Client: The target is a RidA family protein from Streptomyces: MRVGPFLFTSGQGPLDPVTGEMPADFGAQVRQVLANVEAVVAAVGGDRTSITRCTCYLADPSHFPQFNAVYREFFADCTPLPARTTVVARPVREGVLVEMDAVAALG

The starting nanobody is: QVQLQESGGGLVQAGGSLRLSCAASGSGFSRGMVGWYRQAPGKEREFVATILASGWTNYADSVKGRFTISRDNAKNTVYLQMNSLKPEDTAVYYCAVAIYSEARGGIPTVYWGQGTQVTVSS

Co-folded model of the target and the binder:
Amino acid sequence: MRVGPFLFTSGQGPLDPVTGEMPADFGAQVRQVLANVEAVVAAVGGDRTSITRCTCYLADPSHFPQFNAVYREFFADCTPLPARTTVVARPVREGVLVEMDAVAALG
Amino acid sequence: QVQLQESGGGLVQAGGSLRLSCAASGSGFSRGMVGWYRQAPGKEREFVATILASGWTNYADSVKGRFTISRDNAKNTVYLQMNSLKPEDTAVYYCAVAIYSEARGGIPTVYWGQGTQVTVSS
């Protein structure tokens, strides 16, 4: 959803957009979620540095260290980092361990 | 409309290398998320690797360290460099692209290639 210079993504789960399949491994799910968020931002002319906020939903708090490691790798070259909120929540789709939405500033 | 054509498959000895190419015609490929997938006889198709327009990559655990995905947007081509090949890598390899556009609200259109056979003998 685009409002003025801002893009608001819907929640991005860990589904491969080509096959509709989901990796079972948590780390692989995080990488797929980040890939899906970036792809949506890119479609409107943004990039990773356009992302100003991420809201992150983890099914299990014990996954946070691994989530944070992959997240920091993804945003390693971004300054400043997006504002972030991370909460424990059970996504509605069975097997989903992580979901994310984002806000990007365009232009 | 995007059409994809794989090439570079063939017969190779275990431990050898092959480089697959996925050439695209049509618009939007350079913005797409491109993946390689493979299917061995009697098995389900499995994910191999993906590369985003940004160059961000992901790999299946079974190929990490041996396969490298790359893209050349000027040539509308994605490559899969396969090193240290094993007999279990034998499969038909397919490329596919998910293309996102603003007009589709972030819903991708997916295009598949026809596949190229890779056979690794011991």

How does it sit?

Consultant: The structures and every change in binding are computed, with nothing measured. Numbering runs sequentially along each chain, not by an antibody scheme. The binder's CDR2 lies along the target helix bearing Arg31, Ala35 and Glu38, while CDR3 reaches target Ala39, Val44 and Arg2. Framework Tyr37 and Trp112 cover the target loop around Val18.

Client: Binder Trp56, in CDR2, rests against target Arg31, Ala35 and Phe74. What does W56Y do?

Consultant: It is predicted to be neutral. Tyrosine keeps the same neighbors, so its ring seems an adequate substitute.

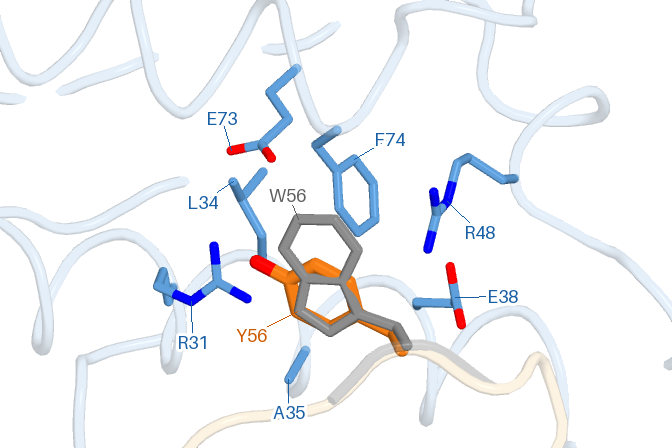
W56Y near target Arg31, Ala35 and Phe74, with the old side chain gray, the new one orange and target residues blue. The close-ups each come from a single predicted structure, whose polar contacts are dashed; some don't hold up in repeat predictions, and the text doesn't count them.

Client: And W56F, at the same spot?

Consultant: Predicted affinity falls. Phenylalanine meets those same residues, so the contacts don't explain it. The polar group that tryptophan and tyrosine both carry may matter.

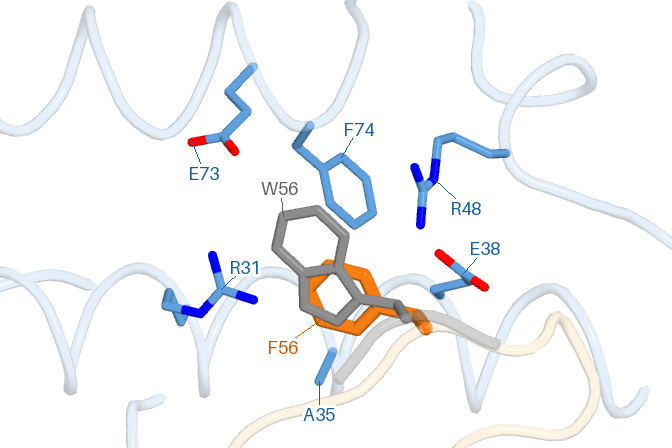
W56F with target Arg31, Ala35 and Phe74.

Client: Leu52, also in CDR2, lies against target Ala35 and Glu38. What about L52H?

Consultant: That mutant is expected to be a far weaker binder. It has no reliable placement on the target; perhaps a polar ring fits poorly so close to the helix.

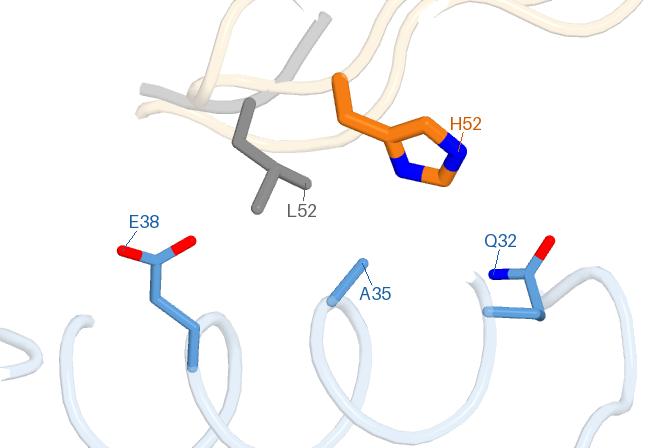
L52H with target Gln32, Ala35 and Glu38.

Client: Nearby, binder Ser54 hydrogen-bonds to target Glu38. How does S54T fare?

Consultant: It underperforms in silico. Threonine keeps the bond and also presses against Glu38, so the cause is unclear, though its extra methyl may crowd the site.

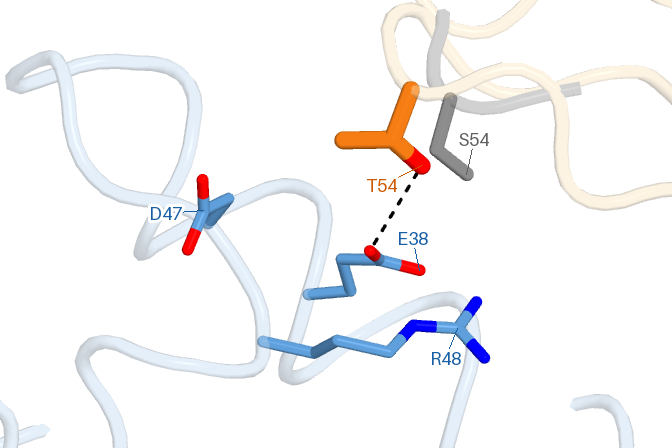
S54T with target Glu38 and Arg48.

Client: In CDR1, Met33 touches target Pro17 and Ala35. What happens with M33Y?

Consultant: It is predicted to improve binding and joins the parent sequence. Tyrosine keeps target Pro17, trades Ala35 for Val18 and hydrogen-bonds to Gln32. It plausibly helps by bridging loop and helix with both packing and a polar bond.

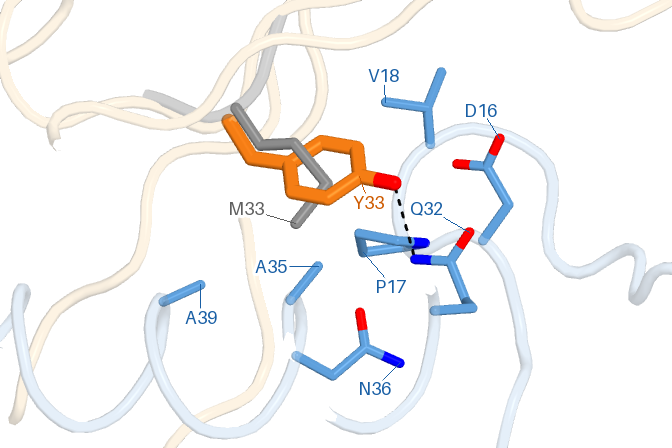
M33Y with target Pro17, Val18, Gln32 and Ala35.

Client: Gly106, in CDR3, has no lasting contact with the target. And G106F?

Consultant: Predicted affinity rises, so this is carried forward too. The ring settles onto target Leu7, Val40, Ala43 and Val44, although binder Tyr100 loses its touch on Ala43. Covering that hydrophobic patch probably accounts for the gain.

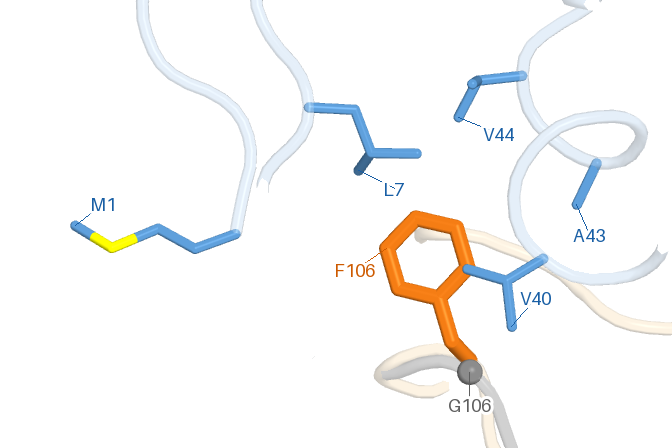
G106F with target Leu7, Val40, Ala43 and Val44.

Client: Binder Trp56 now touches target Leu34 as well as Arg31, Ala35 and Phe74. What does W56Y do in this background?

Consultant: Predicted binding is about the same, and tryptophan stays. Tyrosine misses Leu34 but holds the rest, which apparently suffices.

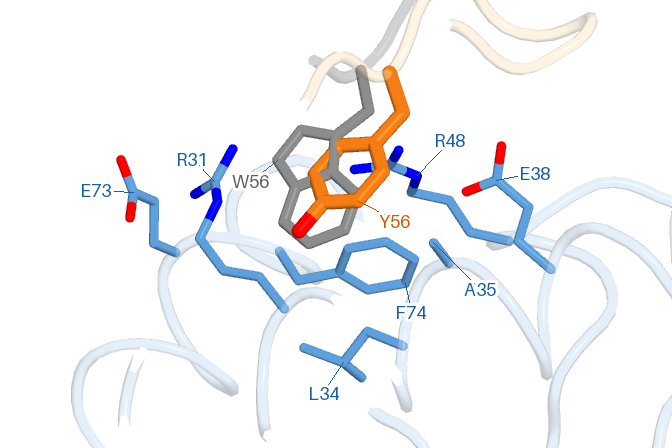
W56Y with target Arg31, Leu34, Ala35 and Phe74.

Client: Ser101, in CDR3, only grazes target Ala43. What about S101I?

Consultant: The mutation is predicted to be neutral and isn't kept. Isoleucine finds no stable partner. Binder Tyr100 gains target Pro17, while binder Glu102 stops packing against target Arg2.

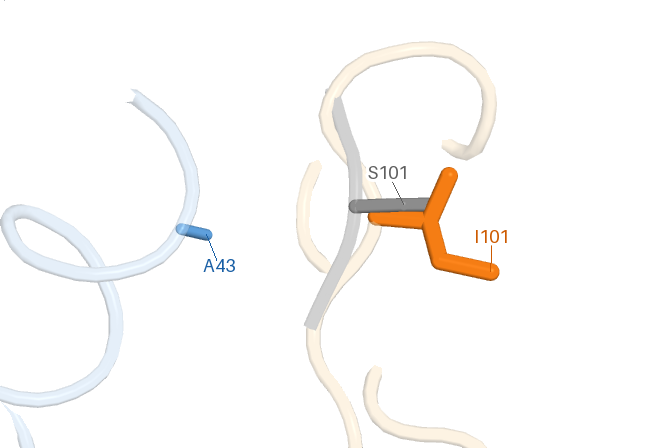
S101I beside target Ala43.

Client: Binder Phe106 covers target Leu7, Val40, Ala43 and Val44. How about F106L?

Consultant: It performs about equally in silico, so phenylalanine remains. Leucine holds Val40 and Val44, and binder Tyr100 regains Ala43, possibly making up for the smaller side chain.

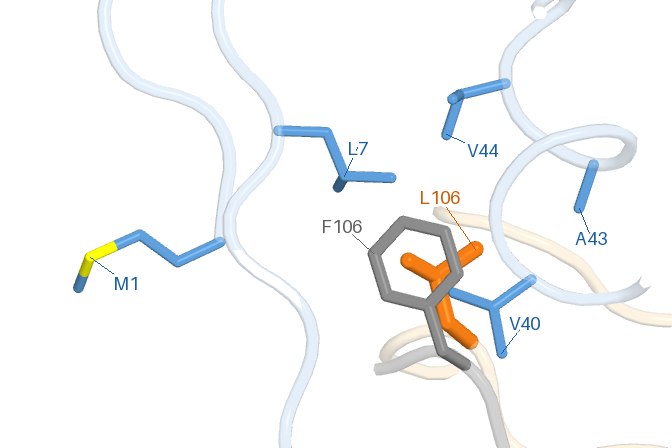
F106L with target Leu7, Val40, Ala43 and Val44.

Client: Back at binder Ser101, which skims target Ala43, what does S101V do?

Consultant: Predicted affinity hardly moves. Valine makes no lasting contact either, suggesting that hydrophobic bulk has little to reach here.

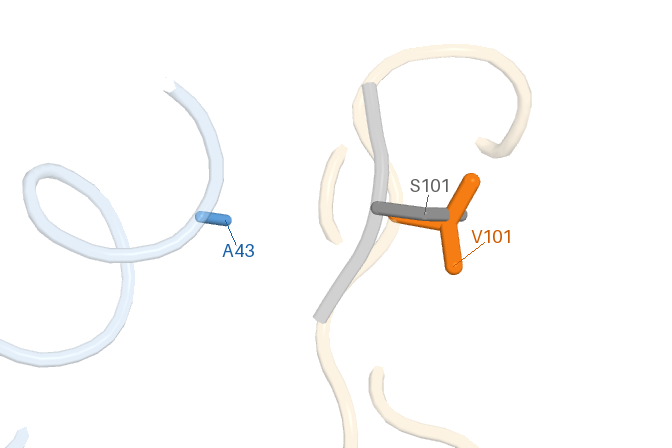
S101V beside target Ala43.

Client: Suppose Y33S, S54N, W56F and A98L come together. Binder Tyr33 touches target Pro17, Val18 and Gln32, Ser54 bonds to Glu38, Trp56 lies on the helix and Phe74, and CDR3's Ala98 meets Pro17.

Consultant: This mutant underperforms badly in silico, and the binder shifts. Its Ser33 and Phe56 merely brush target Ala39 and Glu38 respectively, Asn54 moves to Ala42, and Leu98 touches Pro17 and Val18. Binder Leu52 and Asn58 lose their packing on the helix. A loosened CDR2 is a plausible cause, but no single mutation can be blamed.

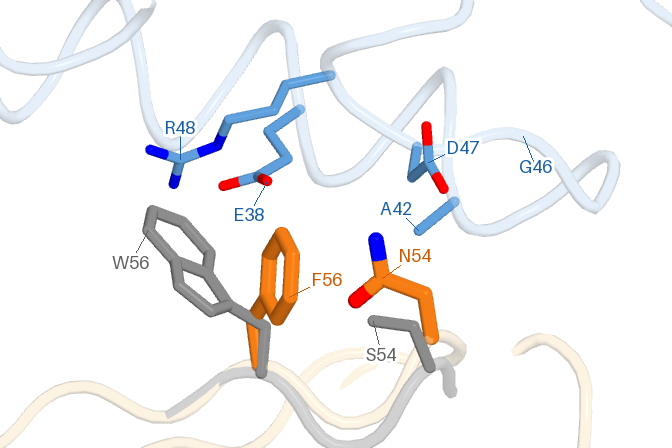
W56F and S54N with target Glu38, Ala42 and Arg48, the old binder laid onto the new pose.

Client: What about R31L, N58Q, A96M and V110W? The binder's own Arg31, in CDR1, grazes target Ala42 and Ala43. Its Asn58 hydrogen-bonds to the target's Arg31, and CDR3's Ala96 and Val110 touch target Val18.

Consultant: Together they are predicted to impair binding severely, leaving no dependable model of the complex. Two enlarged side chains may overfill the space around Val18, though the other mutations could contribute.

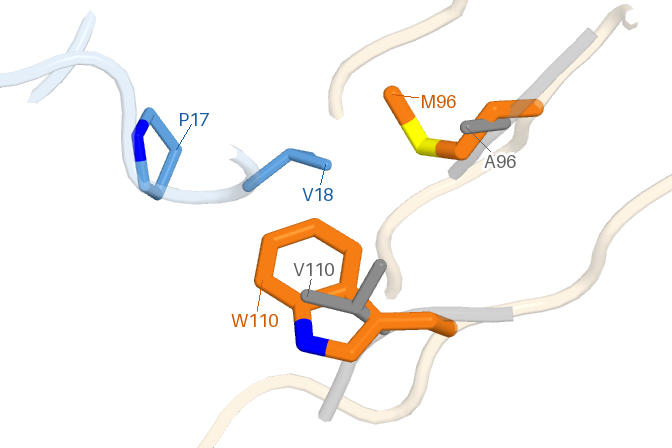
V110W and A96M with target Pro17 and Val18.

Client: Take L52M, S54N, W56F and F106L. The first three replace the binder's contacts around target Ala35, Glu38 and Phe74, and Phe106 covers the Val40 patch.

Consultant: Predicted affinity falls sharply. Binder Met52 touches target Glu38 and Ala39, Asn54 bonds to Glu38, and Leu106 keeps Val40 and Val44. Phe56 leaves its site for target Arg48, and binder Lys64 approaches the like-charged target Arg31. W56F is predicted to hurt alone and F106L is not, so the CDR2 mutations are the likelier cause.

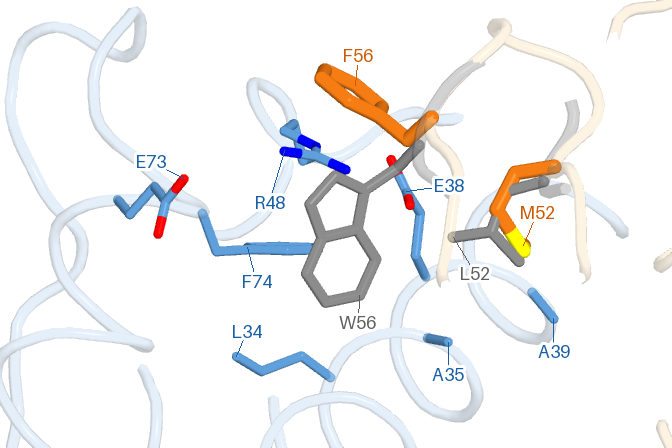
W56F and L52M with target Ala35, Glu38, Arg48 and Phe74.

Client: And S54P, A98D, Y100H and S101D? Binder Ser54 bonds to target Glu38, Ala98 touches Pro17, Tyr100 rests on Ala39 and Val40, and Ser101 brushes Ala43.

Consultant: The set is predicted to be strongly deleterious, and its placement is uncertain. Proline removes a hydroxyl, and the aspartates bring charge toward nonpolar surface; either might be costly, but their effects can't be separated.

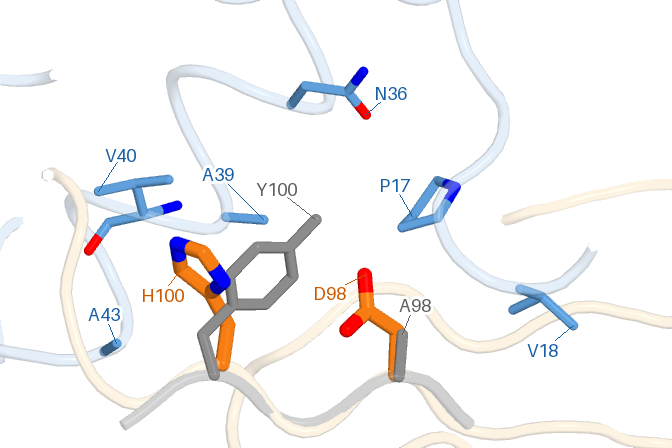
Y100H and A98D with target Pro17, Ala39 and Val40, the mutant laid onto the earlier design's pose.

Client: What of Y33V, L52V, A53E and V110Q? Binder Tyr33 meets target Pro17, Val18 and Gln32, and Leu52 meets Ala35 and Glu38. CDR2's Ala53 has no steady partner, and Val110 touches Val18.

Consultant: This is expected to be a stronger binder and becomes the parent sequence. Val33 retains only target Pro17, while Val52 keeps Ala35 and Glu38. Glu53 and Ser54 gain backbone hydrogen bonds to target Glu38, and Gln110 bonds to Pro17's backbone while still touching Val18. Binder Ser54 also reaches target Arg48, and binder Arg31 settles on Ala42. Smaller side chains may let CDR2 seat closer, but the credit belongs to the group.

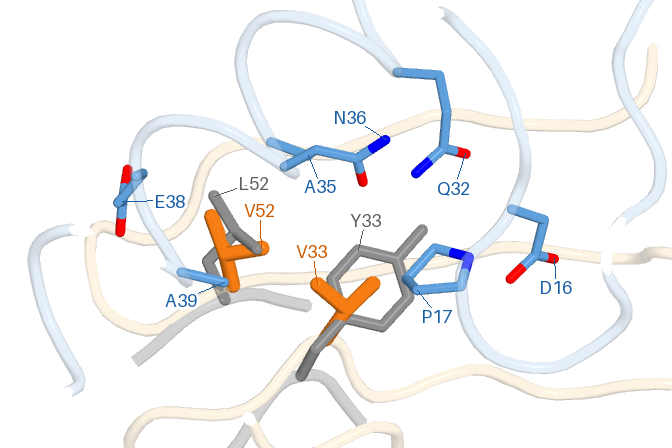
Y33V and L52V with target Pro17, Gln32, Ala35 and Glu38.

Client: With binder Phe106 still on target Leu7, Val40, Ala43 and Val44, what does F106V do?

Consultant: It is predicted to impair binding. Valine leaves the patch and only skims target Ser10 and Gln12. It is probably too short to reach where leucine and phenylalanine do.

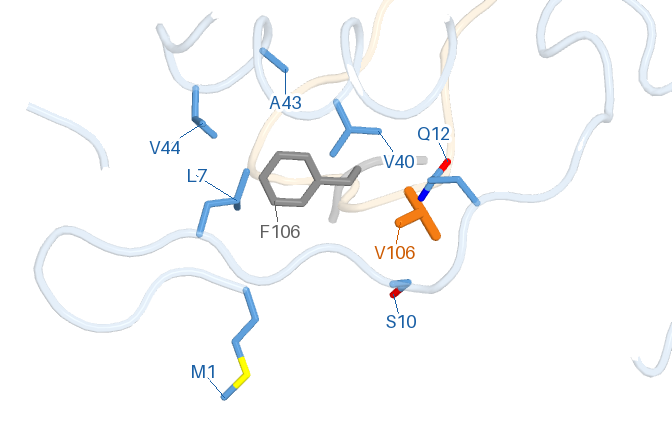
F106V with target Ser10, Gln12, Val40 and Val44.

Client: The binder's Arg31 rests on target Ala42. And R31H?

Consultant: No real change is predicted, so arginine stays. Histidine touches Ala42 too, suggesting that this contact doesn't need arginine's charge.

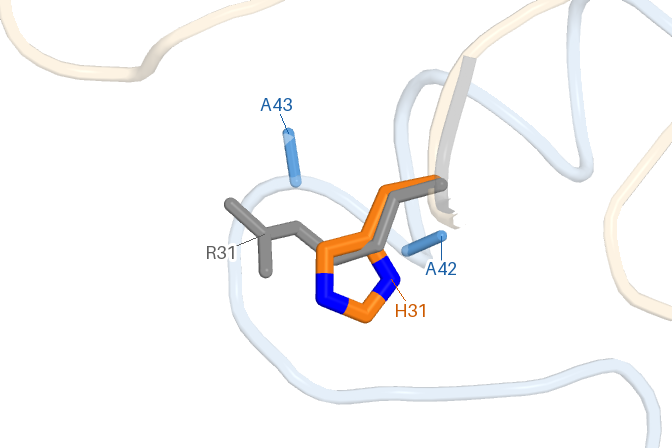
R31H with target Ala42 and Ala43.

Client: Which design comes out best?

Consultant: The one carrying M33V, L52V, A53E, G106F and V110Q relative to the start. It is expected to be a far stronger binder, with a confidently modelled interface. Its sequence is: QVQLQESGGGLVQAGGSLRLSCAASGSGFSRGVVGWYRQAPGKEREFVATIVESGWTNYADSVKGRFTISRDNAKNTVYLQMNSLKPEDTAVYYCAVAIYSEARGFIPTQYWGQGTQVTVSS

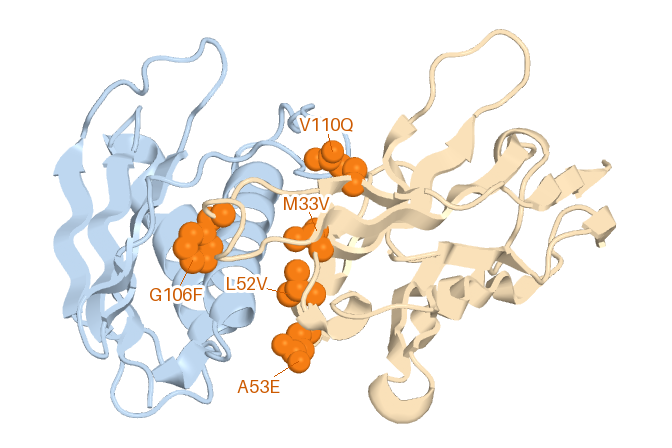
The final complex, with the target pale blue, the binder pale orange and side chains that differ from the start as orange spheres.

Client: So what does this target want?

Consultant: The predictions favor a large hydrophobic residue, phenylalanine or leucine, at binder position 106 over target Val40 and Val44, and tryptophan or tyrosine at 56 against target Arg31 and Phe74. Along the helix they favor compact aliphatic packing at 52, serine at 54 and hydrogen bonds to target Glu38.

Around target Pro17 and Val18, the best model uses binder Val33, Tyr37, Trp112, small alanines at 96 and 98, and a hydrogen-bonding Gln110, although tyrosine also suits 33. Binder Tyr100 covers target Ala39 and Val40, and Glu102 pairs with target Arg2. Binder positions 31 and 101 tolerate the single mutations tried.

The predictions argue against histidine at 52, threonine at 54, phenylalanine at 56 and valine or glycine at 106. Less certainly, since those mutations come in groups, they discourage bulk at 96 and 110 and acidic residues at 98 and 101.